# Reshaping a nanobody against an S1 motif protein

The surface this nanobody covers is built from short strands, with loops and helical turns alongside. It offers small hydrophobic side chains, threonines, an aspartate, arginines and exposed backbone, and it belongs to an S1 motif domain-containing protein from a Planctomycetota bacterium.

The target, possibly one domain of that protein: MSCDWLKPYIGCVVVCDLDEFYLVIGTLTDVSDLHLAFVDADLHDHREANSTKEVYVMETRKIGVRVNRARLAIPLHRLVGISRMDEVVA

The starting nanobody: QVQLVESGGGLVQPGGSLRLSCAASGFTISSDYMTWVRQAPGKGPEWIAVIVKDYPLYRTDSTKGRFTISRDNAKNTLYLQMTSLKPEDTALYYCAKRRRGGIYYDYRGPGTQVTVSS

Backbone model:
């Protein structure tokens, strides 16, 4: 129930907005009531960037994921929103 | 040059089994993300399974437990083992690949037709 809505995203490259300055862009591999798991992910801290998060995401769509985590897990309670990377609009 | 060629489709009765193959050339199948997609006439594509590194992921509830994705790295070939086939499984089945870090699947094969009918 609590994680079932995330299952259609499994196997997709997703952008996840977290509840602070972080984005995760990567391939979603597993979900549970407590966490999301990714492979080939970019855990991005946008606090010090000179551009918007939106510009960063669009650059990633163009050039691919700037992988900095081979495997990554995040707590589900930190998730603000999730989109498929191929459904991001300018 | 990258090429993906599917085979193993055909006409099968309900309850039957088929093993689809996707022969890859021009790249090493273990380096990329590989997927099976099916498309019935008049319907959108349905992503069945993805193999991510060494880990299969299944996306379609109606095929879970009946279809298995696998690969043979020595033969550079992707497989879809289908069992307990139903008429609603009738579709064109094709494989596709995506590089690690890529957003889009950049190559797909022409597909192999699976028809489940008595």

Every structure and outcome here is predicted by a model, and none is measured. Numbering runs sequentially along each chain, without an antibody scheme. Target residues are labelled as such, and all others are the nanobody's. Each round alters the reference, meaning the best design so far.

## D32Y

D32, in CDR1, has no steady contact with the target. Can a tyrosine there matter?

The variant is a better predicted binder and becomes the reference. Y32 makes no steady contact either, but V52 now meets target T27, and Y55 engages target V39 and R71. R59 no longer sits near the like charge of target R84, while R98 loses its hydrogen bond to target T27. The benefit appears to be indirect.

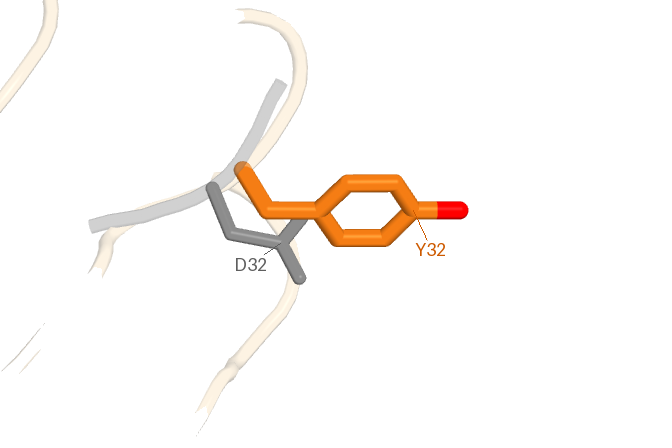
D32Y, with the old side chain gray and the new one orange; target residues, blue in other close-ups, are too distant to draw. In every panel, a dashed line is a polar contact in that particular model; the discussion ignores those that don't recur across predictions.

## G101F

G101, in CDR3, forms a backbone-to-backbone hydrogen bond with target V65. What happens when it acquires a phenyl ring?

Predicted affinity falls sharply, and the model cannot place the nanobody with confidence. Such a close backbone approach probably leaves no room for the ring.

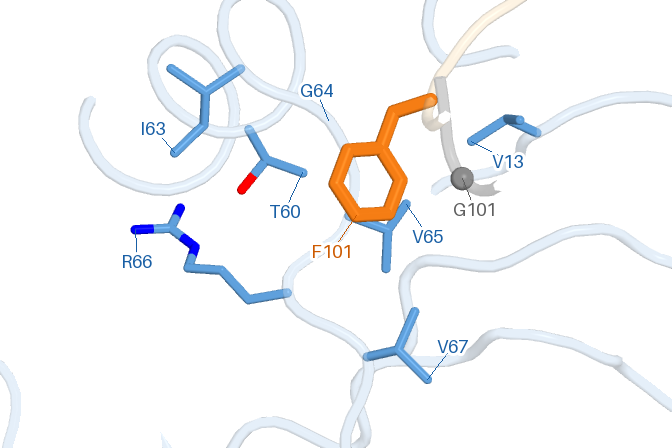
G101F laid onto the earlier design's pose, among target V13, T60, I63, G64, V65, R66 and V67.

## Y33T

Y33, in CDR1, rests against target T27 and hydrogen-bonds to target T27 and D40. Can threonine's hydroxyl do the same job?

This is a far poorer predicted binder, with no reliable docking arrangement. Threonine likely lacks both the reach and the packing surface of tyrosine.

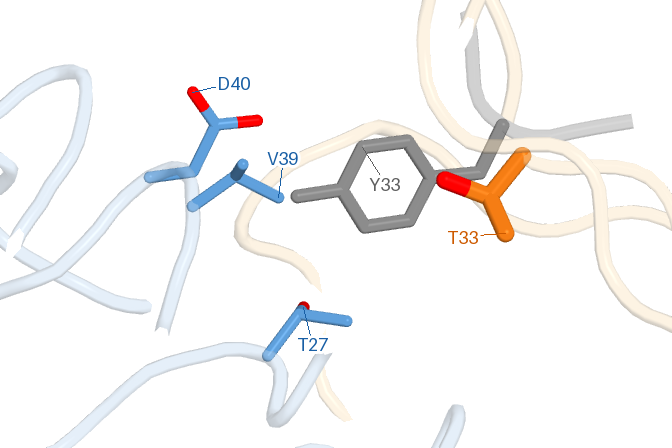
Y33T beside target T27, V39 and D40.

## G101A and Y104Q

Within CDR3, G101 pairs with the backbone of target V65, and Y104 hydrogen-bonds to target R61. How do alanine and glutamine compare?

The pair underperforms in silico. A101 keeps the backbone bond and packs against target V65, but Q104 finds no steady partner, and R99 loses its bond to target I63. The missing bonds may explain the cost, though this round cannot divide it between the changes.

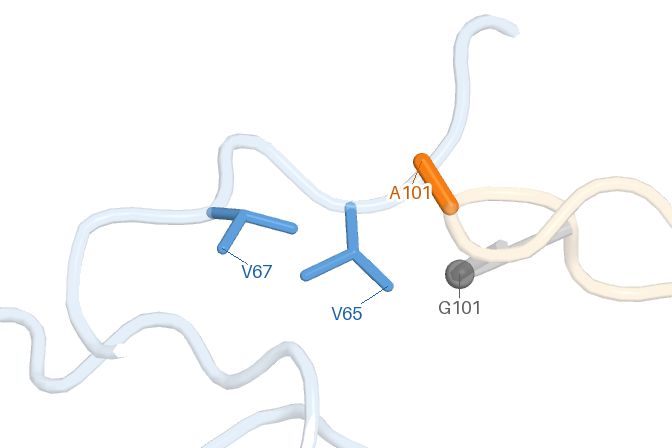
G101A near target V65 and V67.

## K53Y and Y55I

In CDR2, K53 touches target V39 and forms a salt bridge with target D40. Y55 lies against target T29, V39 and R71, hydrogen-bonding to that arginine. What follows if they become tyrosine and isoleucine?

Together they are expected to enhance affinity, and both join D32Y in the reference. Y53 covers target V39 and D40 and hydrogen-bonds to the aspartate, while I55 only grazes target T29 and R71. A ring that supplies both packing and a polar bond may more than repay the lost salt bridge.

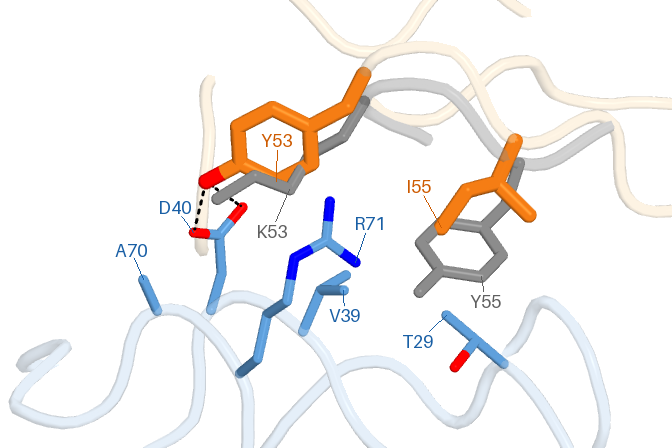
K53Y and Y55I with target T29, V39, D40, A70 and R71.

## Y33N and I55T

Y33 packs against target T27 and bonds to target D40, while I55 brushes target T29 and R71. Do small polar residues suit these positions?

The result is a much poorer predicted binder. N33 scarcely reaches target D40, and T55 has no stable contact. Given Y33T, losing the ring at 33 is the likelier cause.

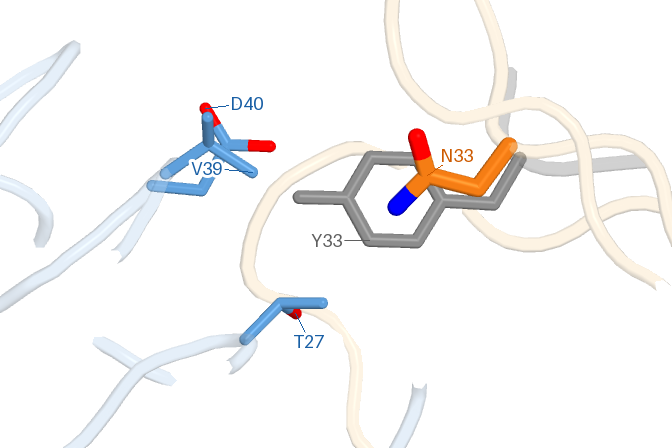
Y33N facing target T27, V39 and D40.

## L57Y and R99L

L57, in CDR2, sits on target I10, G11 and T29. R99, in CDR3, hydrogen-bonds to the backbone of target I63. What do tyrosine and leucine bring?

They are expected to reduce affinity greatly. Y57 keeps those neighbours and adds a bond to the backbone of target T29, but L99 loses touch. Leucine's side chain cannot donate a hydrogen bond, which may be the trouble, although a cost from the bulkier Y57 cannot be excluded.

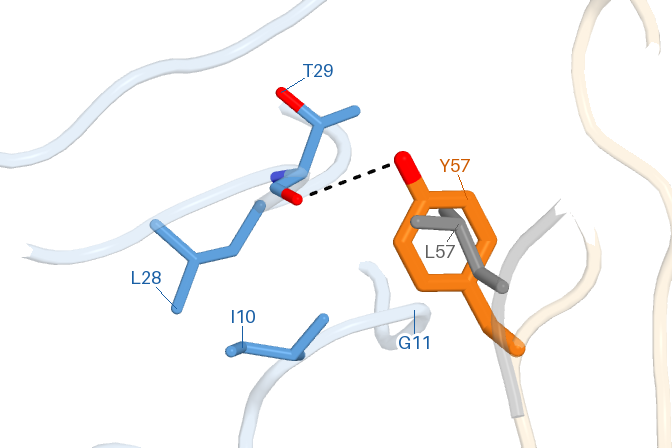
L57Y with target I10, G11, L28 and T29.

## I103V

I103, in CDR3, nestles among target V13, R61, G64 and M85. How much does one carbon matter?

Predicted binding is essentially unchanged, and the reference keeps isoleucine. V103 holds target R61 and M85 and picks up target D86, so a smaller branched hydrophobe seems sufficient. R100 also stops packing against target D40, at no evident cost.

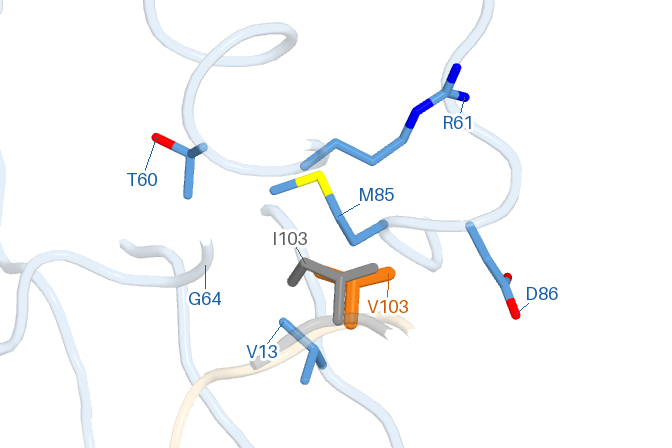
I103V amid target V13, T60, R61, G64, M85 and D86.

## Y104I

Y104 hydrogen-bonds to target R61, a helix residue. Will a purely hydrophobic side chain serve here?

It underperforms in silico. I104 makes no lasting contact, and R100 comes off target D40. Because I103V tolerates that second loss, the missing tyrosine interaction is the more plausible explanation.

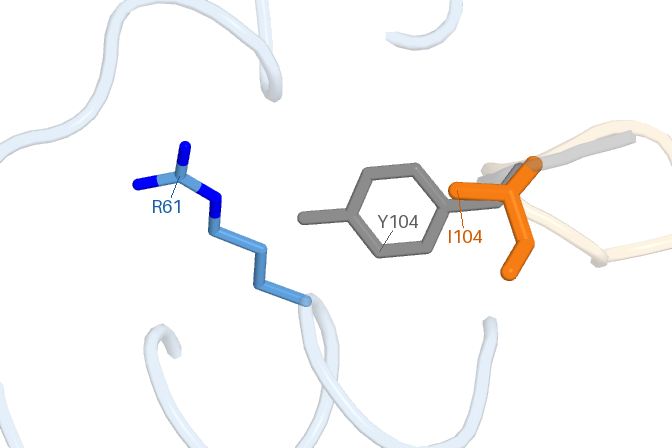
Y104I next to target R61.

## I29L and I55Y

I29, in CDR1, has no steady target partner, and I55 skims target T29 and R71. What comes of placing leucine at 29 and returning tyrosine to 55?

The variant is about level with the reference in silico and is not kept. L29 stays out of contact, while Y55 regains target V39 and its bond to target R71. These contacts seem to add little, which suggests that K53Y drives the earlier gain.

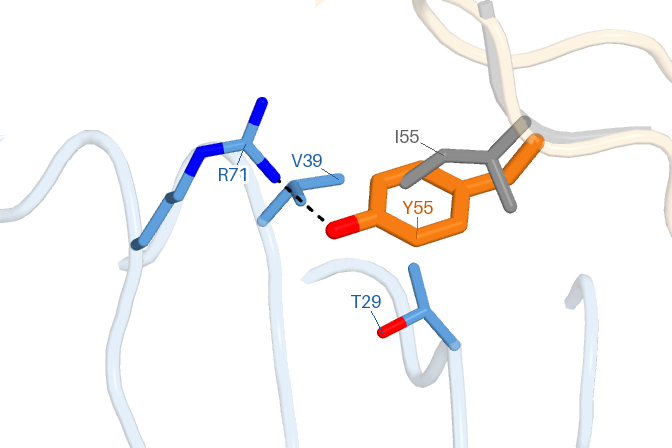
I55Y alongside target T29, V39 and R71.

## Y53N and Y104A

Y53 lies over target V39 and D40, and Y104 bonds to target R61. How does the design fare without either ring?

It is a poorer predicted binder. N53 still hydrogen-bonds to target D40 but gives up the packing, and A104 has no steady contact. Either loss could be responsible, and new contacts with target T27 and T29 do not compensate.

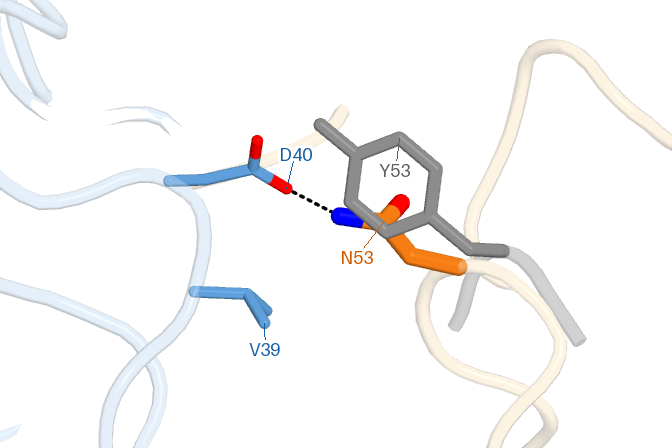
Y53N by target V39 and D40.

## Y33V and R100K

Y33 links target T27 and D40, and in this reference R100 of CDR3 leans on the same aspartate. Can valine and lysine take over?

The variant underperforms severely in silico and yields no trustworthy placement. Lysine preserves the positive charge, whereas valine discards both ring and hydroxyl, so suspicion falls mainly on position 33.

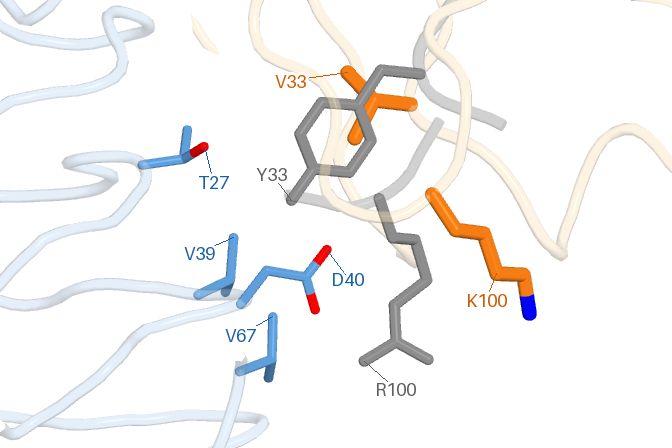
Y33V and R100K around target T27, V39, D40 and V67.

## I55L and G102R

I55 lightly touches target T29 and R71, and G102, in CDR3, just reaches target V13. What do a leucine and a long arginine do here?

Expected affinity hardly moves, so the reference stands. L55 meets target T29. R102 lies along target I63 and G64 and bonds to the former's backbone, just as R99 lets go of it. One arginine appears to substitute for the other.

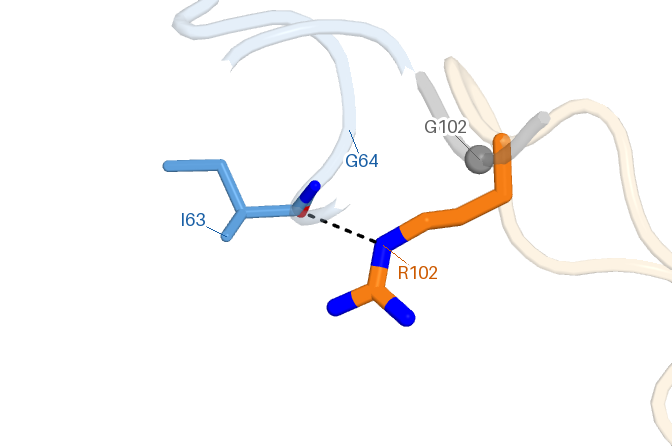
G102R with target I63 and G64.

## Y53Q and Y58V

Y53 packs against target V39 and D40, and Y58, also in CDR2, grazes target I10. Are glutamine and valine good trades?

The changes are expected to reduce affinity. Q53 retains target V39 and the bond to target D40, but no longer packs against the aspartate. V58 lacks steady contact, and Y33 lifts off target T27. Thinner packing is a plausible cause, with neither change isolated.

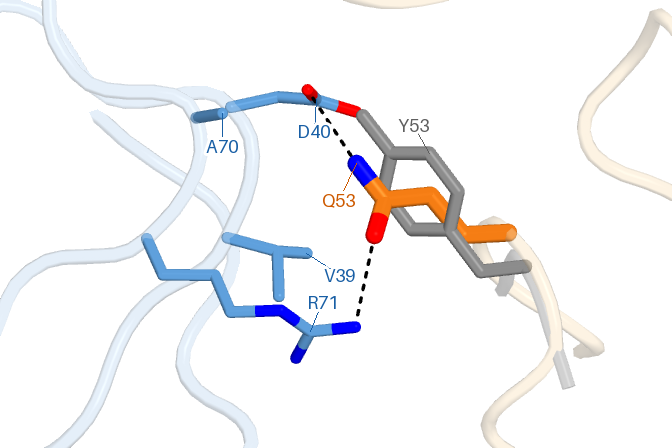
Y53Q near target V39, D40, A70 and R71.

## I55L and I103V

I55 sits at the fringe of target T29 and R71, while I103 contacts target V13, R61, G64 and M85. Do two conservative changes add up to anything?

The variant is a comparable predicted binder and is not carried forward. L55 rests on target T29, and V103 keeps target R61 and M85, apparently preserving the packing that matters.

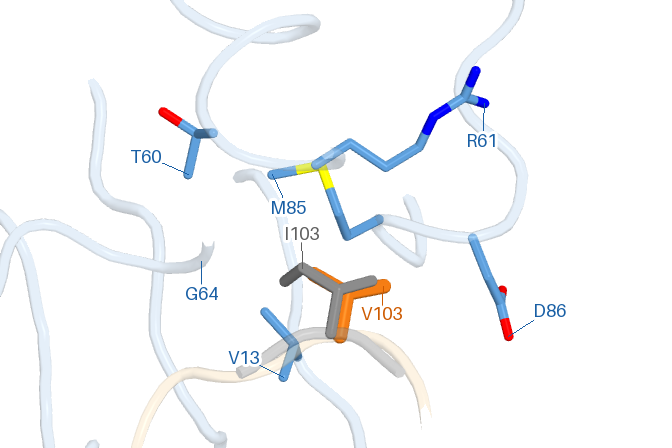
I103V surrounded by target V13, T60, R61, G64, M85 and D86.

## I55V and L57T

I55 brushes target T29 and R71, and L57 spans target I10, G11 and T29. What if both shrink?

A large drop in affinity is predicted. V55 only skims target R71, T57 keeps target I10 and T29 but not G11, and I103 loses target V13. Since position 55 tolerates other changes, the shorter, more polar residue at 57 is the likelier cause.

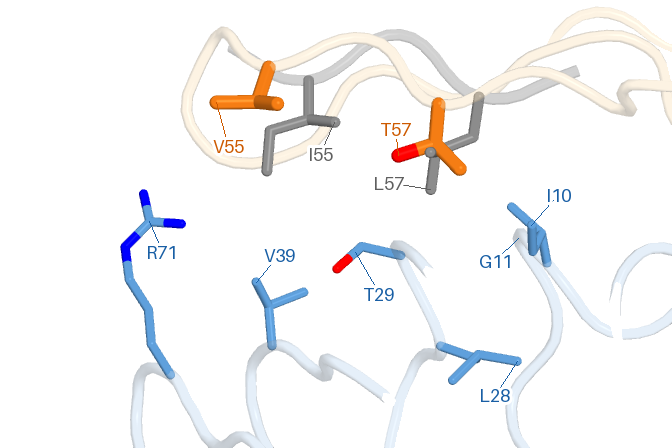
L57T and I55V with target I10, G11, L28, T29, V39 and R71.

## R98Y and R100N

R98, in CDR3, has glancing contact with target G11, V13 and T27, and R100 rests against target D40. How does the loop respond to neutral replacements?

The design underperforms in silico. Neither new residue holds a contact, and R99 and G101 lose their bonds to the backbone of target I63 and V65. One or both arginines may help position CDR3.

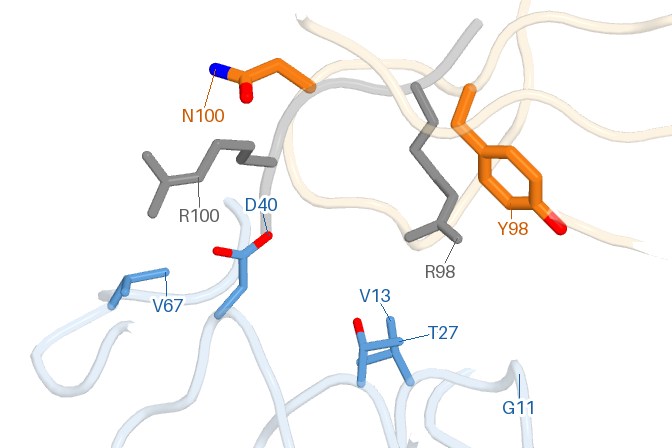
R98Y and R100N among target G11, V13, T27, D40 and V67.

## Y58F and R100I

Y58 is marginally in touch with target I10, and R100 abuts target D40. Does a more hydrophobic pair help?

This variant is a poorer predicted binder. F58 and I100 keep the same contacts, so these do not explain the result. Removing a positive charge beside the target's aspartate is one possibility.

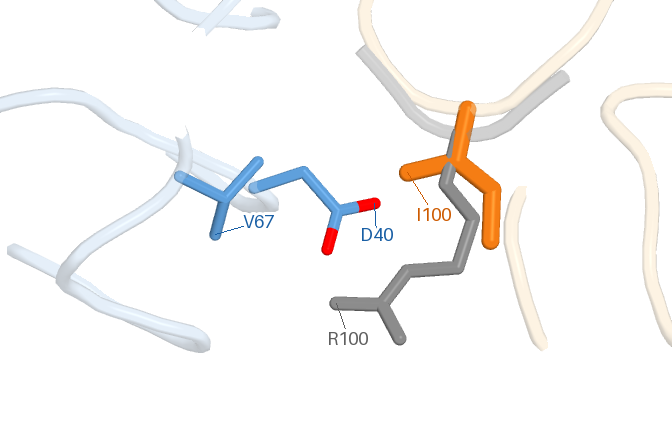
R100I close to target D40 and V67.

## S31D

S31, in CDR1, has no regular contact with the target. Does a negative charge there register?

Predicted affinity stays about the same, and serine is retained. D31 also makes no steady contact, presumably leaving its charge to the solvent.

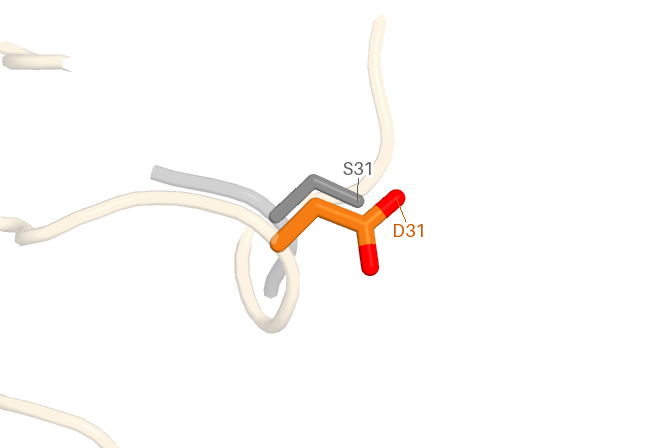
S31D, with no target residue near enough to draw.

## The design with D32Y, K53Y and Y55I

The best design overall carries these three changes. It is a far better predicted binder than the start, although confidence in its modelled interface is only moderate.

Its sequence: QVQLVESGGGLVQPGGSLRLSCAASGFTISSYYMTWVRQAPGKGPEWIAVIVYDIPLYRTDSTKGRFTISRDNAKNTLYLQMTSLKPEDTALYYCAKRRRGGIYYDYRGPGTQVTVSS

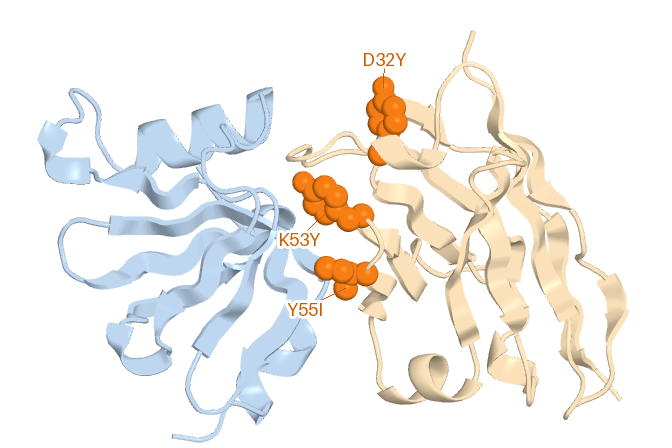
The whole final complex, with the target pale blue, the nanobody pale orange and side chains that differ from the start as orange spheres.

## What does this target want from a binder?

The predictions favor tyrosines at 33 and 53, where rings cover target T27 and V39 and hydroxyls can reach target D40. The case is strongest at 33, since every variant with a smaller residue there fares far worse. Arginine at 100 and leucine at 57, the latter over target I10, G11 and T29, also seem preferred, though that evidence comes from paired changes.

Along CDR3, they favor glycine at 101 against the backbone of target V65, an arginine able to bond to the backbone of target I63, isoleucine or valine at 103 against target R61 and M85, and tyrosine at 104 to bond with target R61. Tyrosine at 32 helps without direct contact, and position 55 appears to accept isoleucine, leucine or tyrosine.

The predictions argue against a bulky ring at 101, against giving up the tyrosines at 33, 53 and 104, and, more tentatively, against a small polar residue at 57 or a neutral one at 100.